A methionine on a helix near the C-terminus marks the binding site on the target, actin-related protein 2/3 complex subunit 5 from Anaeramoeba flamelloides. Both chains of the starting antibody Fv meet over this residue, and the heavy chain also reaches the basic tail beyond it. All structures and outcomes described here are computed, and none has been checked by experiment.

Target sequence: MSLSQFLENPPYESEPQEKQRIYEQVINSLSDTADNKMKDTCNNLDTDQQDALMRYIYKGLENCDSSLKLLKWHGVLSEVAGLGCIMRVMSEKRKRVL

Starting design: VH: QVQLQESGPGLVKPSETLSLTCTVSGFSIDDYAVHWVRQAPGKGLEWLGVIFSKGKELYNTPFTSRLTISVDTSKNQFSLKLSSVTAADTAVYYCARLDDGAFEHWGQGTLVTVSS VL: EIVLTQSPDFQSVTPKEKVTITCRASQSVNKYLHWYQQKPDQSPKLLIKHASTLHSGIPSRFSGSGSGTDFTLTINSLEAEDAATYYCQQLFGLSVTFGQGTKLEIK

Predicted complex (target, then binder):
């Protein structure tokens, strides 16, 4: 299952075990993506997928998972989706990926 | 059901501090930020700022020196204080909540008039 | 700051006609643009999210289109209750901004 498929229907209402399973798949996919592919990946996501991706990036940074790689993702996604992505994510903490 | 309601004095004297409260229900203030928006009579909507669930604020640039937004989690209340007001601060003041990046939920608004 | 410029500022319209309102952003906002309706003495009401997604409970005569810098709100077959002021709003940048508004009146 691709990164875009995981981001298309985020598990906001799922049980903790399912959230954890999907979280690990997403973090692995982000870690395995070459730096020079990050921008194209973000540009191919729709608005809901971009916000979901930012939620995973913040959770991964909170958990200290692949932190250098996730900081690179954060920079690229902020450029593509605008700094408003941060505002949108921080305004709705009810939407939890983990 | 989600509800937001603004309250405060309808009249404030120039140079004084405007103080408003937004009381919320139907959601946890740990889960959602509350934004403040105002509208001068006959004019458009102007975003003032936001306070996030952990108490961090972000203000619209023109208001950074005069505006304070705060939260009291024990009372489900958000507060807005705007210092050194002038007639230009006369407006209807709204609190609002983002849903999916848009303002789906608004309070009814409260008119504040700045006059001697 | 991202400036949103609406057109027209005011329009007098006949019931059952098609109405088009535009919103132009000073820089790309992708699809992070939303439309609101506001009637006198009422709070704004969300109509359209993300340029084209009709909000729950909003009549299907309302539609939105566009991306980037140019956006359109369309009211197909205007009803009398659609007399209101309409605002676009973006949250692509760090701060929220609104268009100046478009007032629709019924002839």
């Amino acid at each position: 299952m691709s990164l875009s498929q995981f981001l298309e229907n985020p598990p906001y209402e799922s049980e903790p075990q399912e959230k954890q399973r999907i979280y690990e798949q997403v973090i692995n996919s982000l870690s395995d993506t070459a730096d020079n592919k990050m921008k194209d990946t973000c540009n191919n996501l729709d608005t809901d997928q971009q916000d979901a991706l930012m939620r995973y990036i913040y959770k991964g940074l909170e958990n200290c998972d692949s932190s250098l790689k996730l900081l690179k993702w954060h920079g690229v996604l902020s450029e593509v989706a605008g700094l408003g992505c941060i505002m949108r994510v921080m305004s709705e903490k009810r939407k939890r990926v983990l | 059901q989600v509800q937001l309601q603004e309250s405060g004095p309808g009249l404030v004297k120039p140079s004084e501090t405007l103080s408003l409260t937004c009381t919320v229900s139907g959601f946890s203030i740990d889960d959602y930020a509350v934004h403040w928006v105002r509208q001068a009579p006959g004019k458009g909507l102007e975003w003032l700022g936001v306070i996030f669930s952990k108490g961090k604020e972000l203000y619209n640039t023109p208001f950074t020196s005069r505006l304070t937004i705060s939260v009291d989690t024990s009372k489900n209340q958000f507060s807005l204080k705007l210092s050194s007001v002038t007639a230009a601060d006369t407006a209807v003041y709204y609190c609002a909540r983002l849903d999916d990046g848009a303002f789906e939920h608004w309070g009814q608004g409260t008119l504040v008039t700045v006059s001697s | 700051e991202i400036v949103l410029t609406q057109s027209p500022d005011f329009q007098s319209v006949t019931p059952k006609e098609k109405v088009t309102i535009t919103c132009r952003a000073s820089q790309s906002v992708n699809k992070y643009l939303h439309w609101y309706q506001q009637k006198p003495d009422q709070s704004p009401k969300l109509l359209i999210k993300h340029a084209s997604t009709l909000h729950s409970g909003i009549p299907s005569r309302f539609s939105g289109s566009g991306s980037g810098t140019d956006f359109t709100l369309t009211i197909n077959s205007l009803e009398a209750e659609d007399a209101a002021t309409y605002y676009c709003q973006q949250l692509f940048g760090l701060s929220v901004t609104f268009g100046q508004g478009t007032k629709l009146e019924i002839k």

Binder residues carry the prefix H: (heavy) or L: (light), while target residues, such as that methionine, M87, have none. Numbering is sequential along each chain. Each trial modifies the working design, the best so far.

## Trial 1

H:L98M + L:L94I replaces the CDR-H3 leucine that rests on S91 and the CDR-L3 leucine that rests on L83. The variant is predicted to behave as a binder equivalent to the working design, and is not kept. Both contacts persist, suggesting that these positions accept similar hydrophobic side chains.

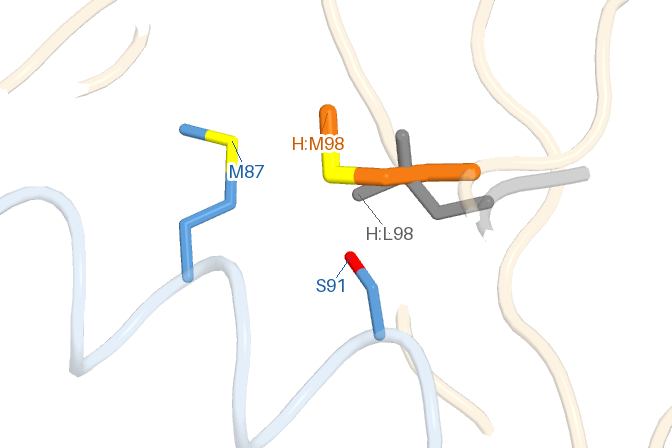
H:L98M near M87 and S91, with the old side chain gray, the new one orange and target residues blue. Dashes in these pictures mark polar contacts in a single prediction; the text counts only contacts that most of the models share.

## Trial 2

L:S95L changes a CDR-L3 serine with no lasting target contact. Its predicted binding is judged better, and the substitution is carried forward. The leucine makes no steady contact either, so the contacts do not explain the gain.

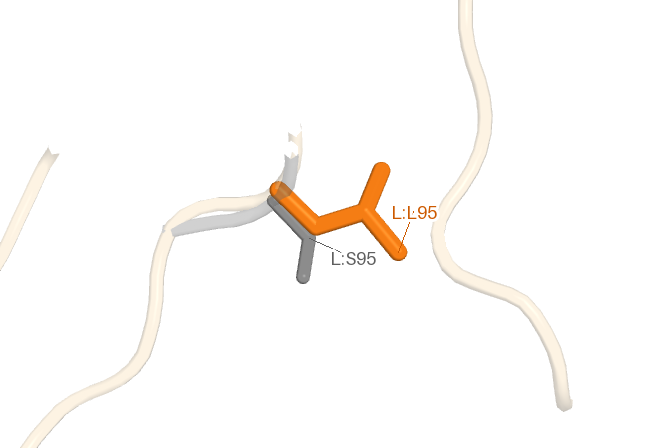
L:S95L, with no target residue near enough to draw.

## Trial 3

L:F92H replaces the CDR-L3 phenylalanine that covers V80, A81 and G82 and forms backbone hydrogen bonds with L83 and G84. This binder is expected to underperform the working design. Histidine keeps those bonds and adds one to the A81 backbone, but its packing shrinks to G82. The polar bond apparently cannot repay the lost nonpolar contact.

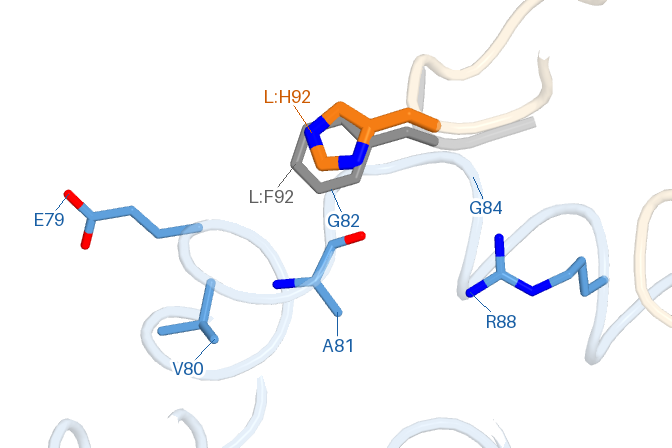
L:F92H beside V80, A81, G82 and G84.

## Trial 4

H:S53D + H:K54E alters CDR-H2, where the serine grazes K93 and the lysine has no steady partner. After these substitutions, the binder is modelled to hold the target more tightly, and it becomes the working design. Neither acid makes a steady contact here, but H:D31 gains a salt bridge to R94 and H:F52 a backbone hydrogen bond to K93. A more negative loop plausibly suits the basic tail, although neither substitution is tested alone.

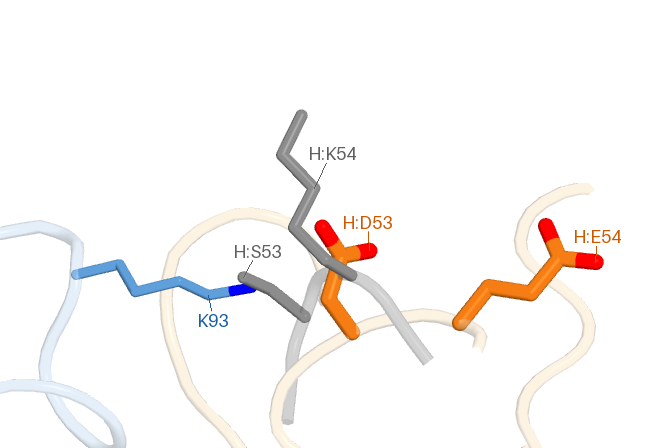
H:S53D + H:K54E near K93.

## Trial 5

H:D99N + L:G93H changes a CDR-H3 aspartate that brushes E92 and a CDR-L3 glycine whose backbone bonds to that of G84. The variant behaves as a compromised binder in the prediction. H:N99 gains a backbone hydrogen bond to E92 as H:G101 loses its own, and L:H93 gives up the G84 bond. Either substitution could be responsible.

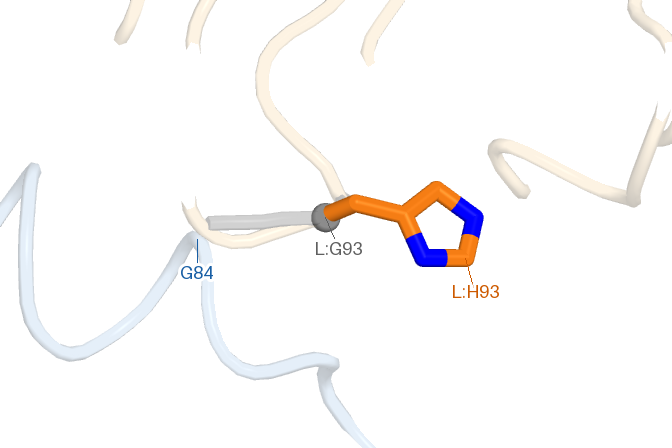
L:G93H next to G84.

## Trial 6

L:H50N + L:F92L replaces the CDR-L2 histidine lying against T47 and the phenylalanine over A81 and G82. Computed binding is judged far worse than that of the working design. Both sets of packing contacts disappear, as does the backbone bond to L83. Loosening both loops at once may explain the size of the loss.

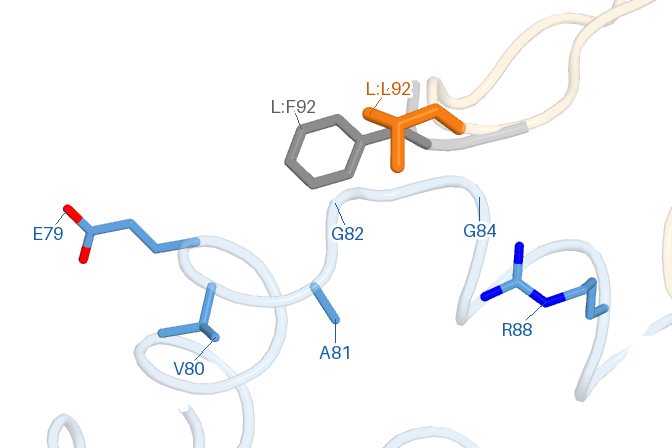
L:F92L beside V80, A81, G82 and G84.

## Trial 7

H:D31G + H:G101M removes a CDR-H1 aspartate with salt bridges to R94 and R96 and backbone bonds to K93 and R94, and enlarges a CDR-H3 glycine bonded to E92. This binder is predicted to underperform the working design. H:M101 adds packing against R88 and E92, but H:G31 only skims the tail. Losing the aspartate's network probably outweighs the added contact, though the effects are not separated.

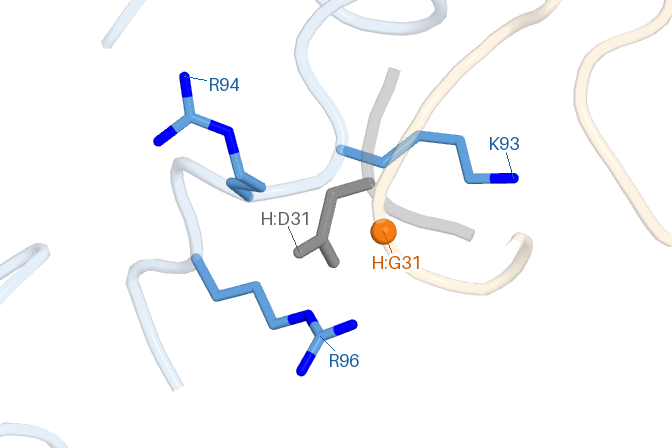
H:D31G facing K93, R94 and R96.

## Trial 8

L:G93D changes only the glycine bonded to the G84 backbone. The binder is then expected to hold the target more loosely. That bond is lost, as it is with histidine, suggesting that this close backbone approach needs glycine's small size or flexibility.

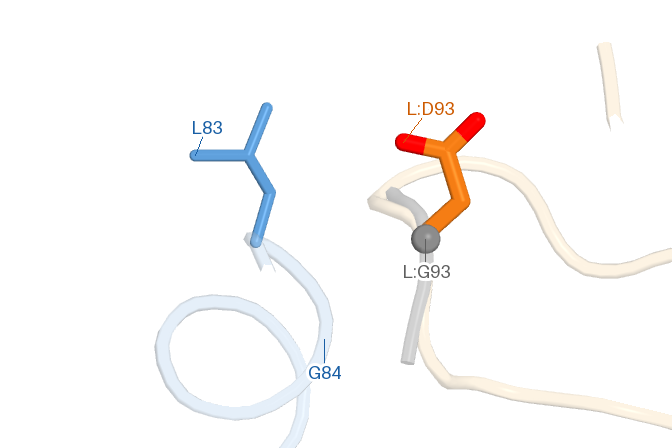
L:G93D near L83 and G84.

## Trial 9

H:A33V enlarges the CDR-H1 alanine that sits against S91 and bonds to its backbone. The modelled variant behaves as a compromised binder. Valine keeps both interactions and reaches K93, but the H:D31 salt bridge to R94 and the H:G101 bond to E92 are lost. Its bulk may shift the neighbouring loops.

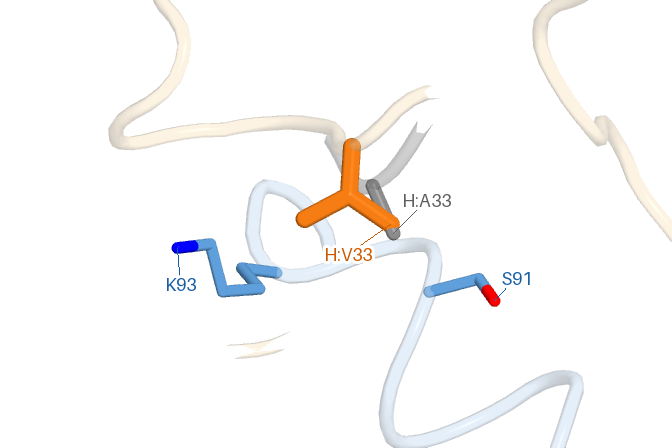
H:A33V beside S91 and K93.

## Trial 10

H:Y32A + L:K31N removes the CDR-H1 ring lying against E92 and R94 and a CDR-L1 lysine that grazes T47. Predicted binding is judged equivalent, and the working design stands. Both new residues make only marginal contact, while H:I29 and H:D30 gain backbone bonds to the tail. The ring appears dispensable in this pairing.

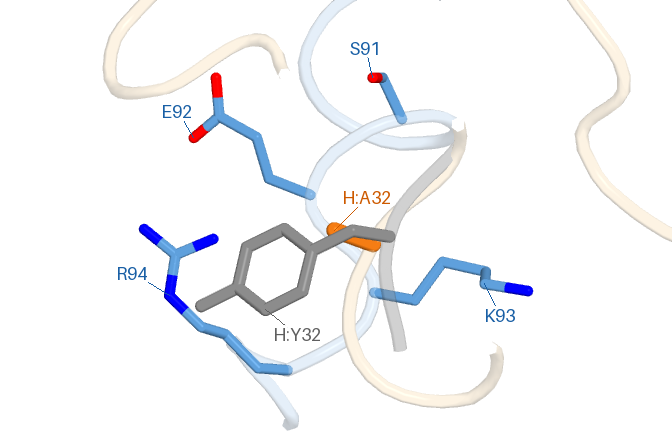
H:Y32A near S91, E92, K93 and R94.

## Trial 11

L:L91D replaces a CDR-L3 leucine that contacts G84, M87 and R88 and has a backbone hydrogen bond to R88. This binder is predicted to match the working design and is not kept. Aspartate retains the bond and trades the packing for a salt bridge to R88, apparently an even exchange.

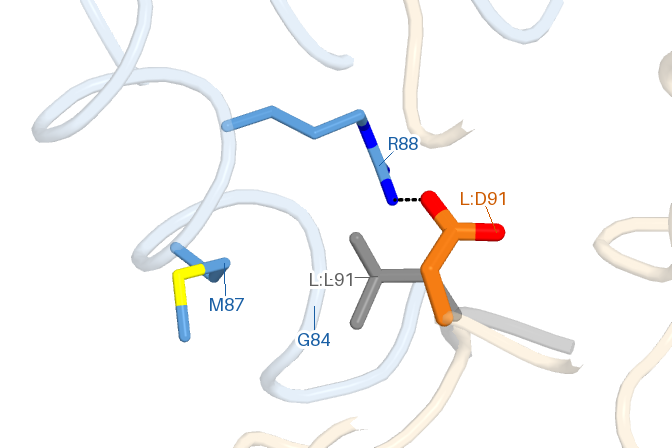
L:L91D beside G84, M87 and R88.

## Trial 12

H:A33V + H:F52Y changes the alanine against S91 and the CDR-H2 phenylalanine spanning M87, M90 and S91. Afterwards, the modelled hold on the target is looser than the working design's. H:V33 still meets S91, but the tyrosine's packing narrows to M90. Since valine is unfavorable alone, the tyrosine's share is uncertain.

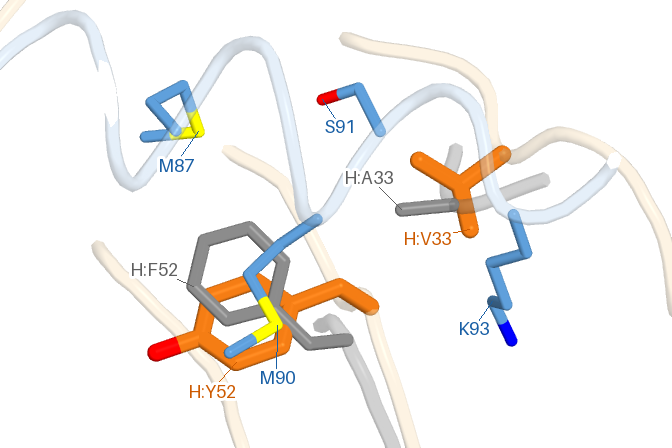
H:A33V + H:F52Y near M87, M90, S91 and K93.

## Trial 13

L:F92Q puts a flexible amide in place of the ring over A81 and G82. The variant is predicted to behave as a compromised binder. Glutamine bonds to the A81 backbone but loses the packing and the L83 bond. As with histidine, a polar contact seems a poor substitute for a broad nonpolar face.

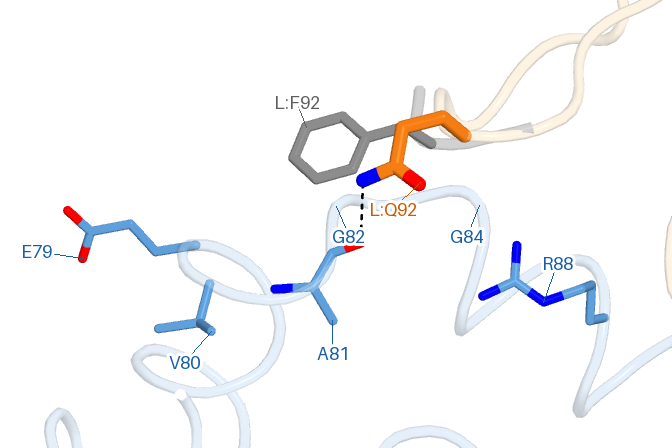
L:F92Q beside V80, A81, G82 and G84.

## Trial 14

H:A33E introduces a long acid where alanine fits against S91. Computed binding is judged far worse. Glutamate forms a salt bridge with K93 but loses its packing and backbone bond with S91, and H:F52 lets go of S91 and K93. Together with the valine result, this suggests that fit matters more here than charge.

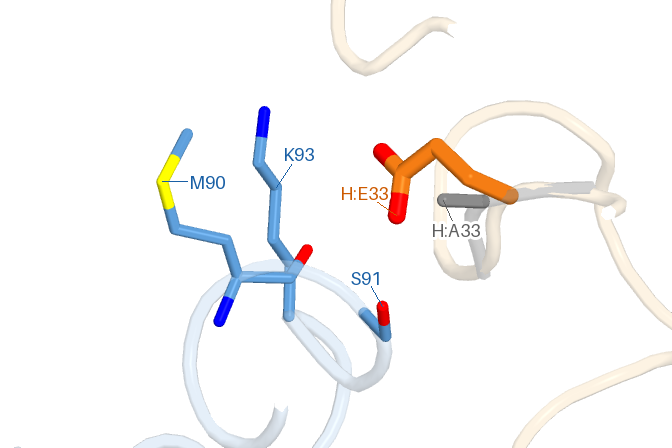
H:A33E near M90, S91 and K93.

## Trial 15

L:L91N places a neutral amide where leucine contacts G84, M87 and R88. This binder is expected to outperform the working design, and replaces it. Asparagine keeps the packing and backbone bond with R88, although it no longer covers M87, and neither do H:W47 and H:V50. A neutral polar group may suit the arginine's surroundings, but the contacts alone do not explain the gain.

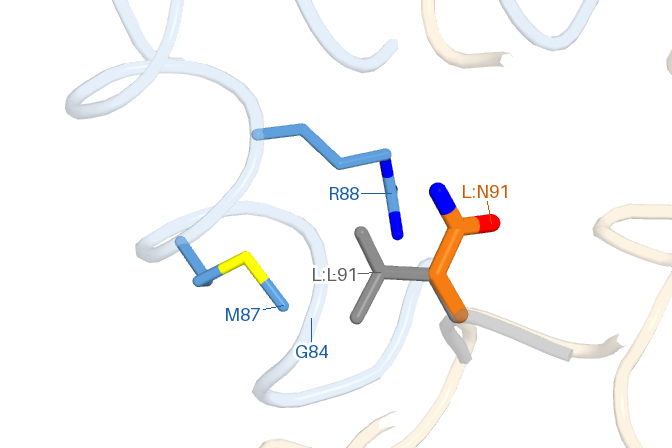
L:L91N beside G84, M87 and R88.

## Trial 16

H:Y32R + H:L98S changes the tyrosine against E92 and R94 and the leucine against S91 and E92. The binder is then predicted to hold the target far more loosely. H:R32 still meets E92 but brings positive charge near R94, H:S98 scarcely reaches the target, and H:D31 loses its R96 salt bridge. Repulsion and lost packing may both contribute.

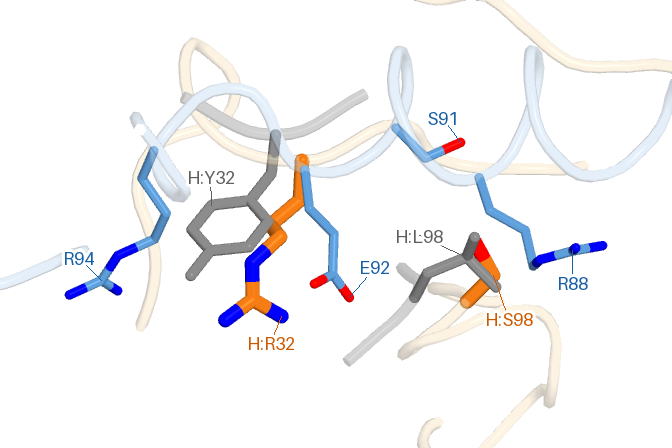
H:Y32R + H:L98S near R88, S91, E92 and R94.

## The final design

The best design carries H:S53D + H:K54E + L:L91N + L:S95L and is predicted to bind far better than the start. Its interface is modelled with confidence and includes a salt bridge from H:D53 to K93.

Final sequence: VH: QVQLQESGPGLVKPSETLSLTCTVSGFSIDDYAVHWVRQAPGKGLEWLGVIFDEGKELYNTPFTSRLTISVDTSKNQFSLKLSSVTAADTAVYYCARLDDGAFEHWGQGTLVTVSS VL: EIVLTQSPDFQSVTPKEKVTITCRASQSVNKYLHWYQQKPDQSPKLLIKHASTLHSGIPSRFSGSGSGTDFTLTINSLEAEDAATYYCQQNFGLLVTFGQGTKLEIK

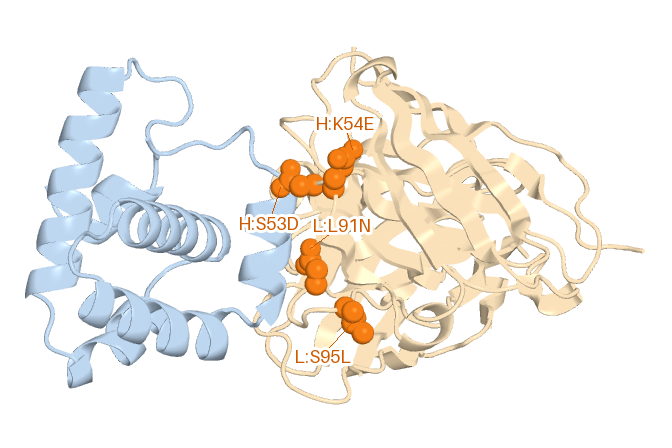
The final complex, with the target pale blue, the binder pale orange and substituted side chains as orange spheres.

On the light chain, the predictions favor phenylalanine at L:92 over V80 to G82, glycine at L:93, and asparagine at L:91 beside R88. Leucine is preferred to serine at L:95, for no evident reason. Around M87 and S91, they favor a small alanine at H:33 and are consistent with keeping phenylalanine at H:52 and a hydrophobic residue at H:98. H:H35 and L:Y32 also carry the interface but are never varied.

For the basic tail, the predictions favor aspartate at H:31 and an acidic pair at H:53 and H:54. They argue against enlarging H:33 or L:93, putting polar residues at L:92 and, less certainly, placing positive charge near R94. A new hydrogen bond or salt bridge is generally no advantage here when it costs close packing or backbone pairing.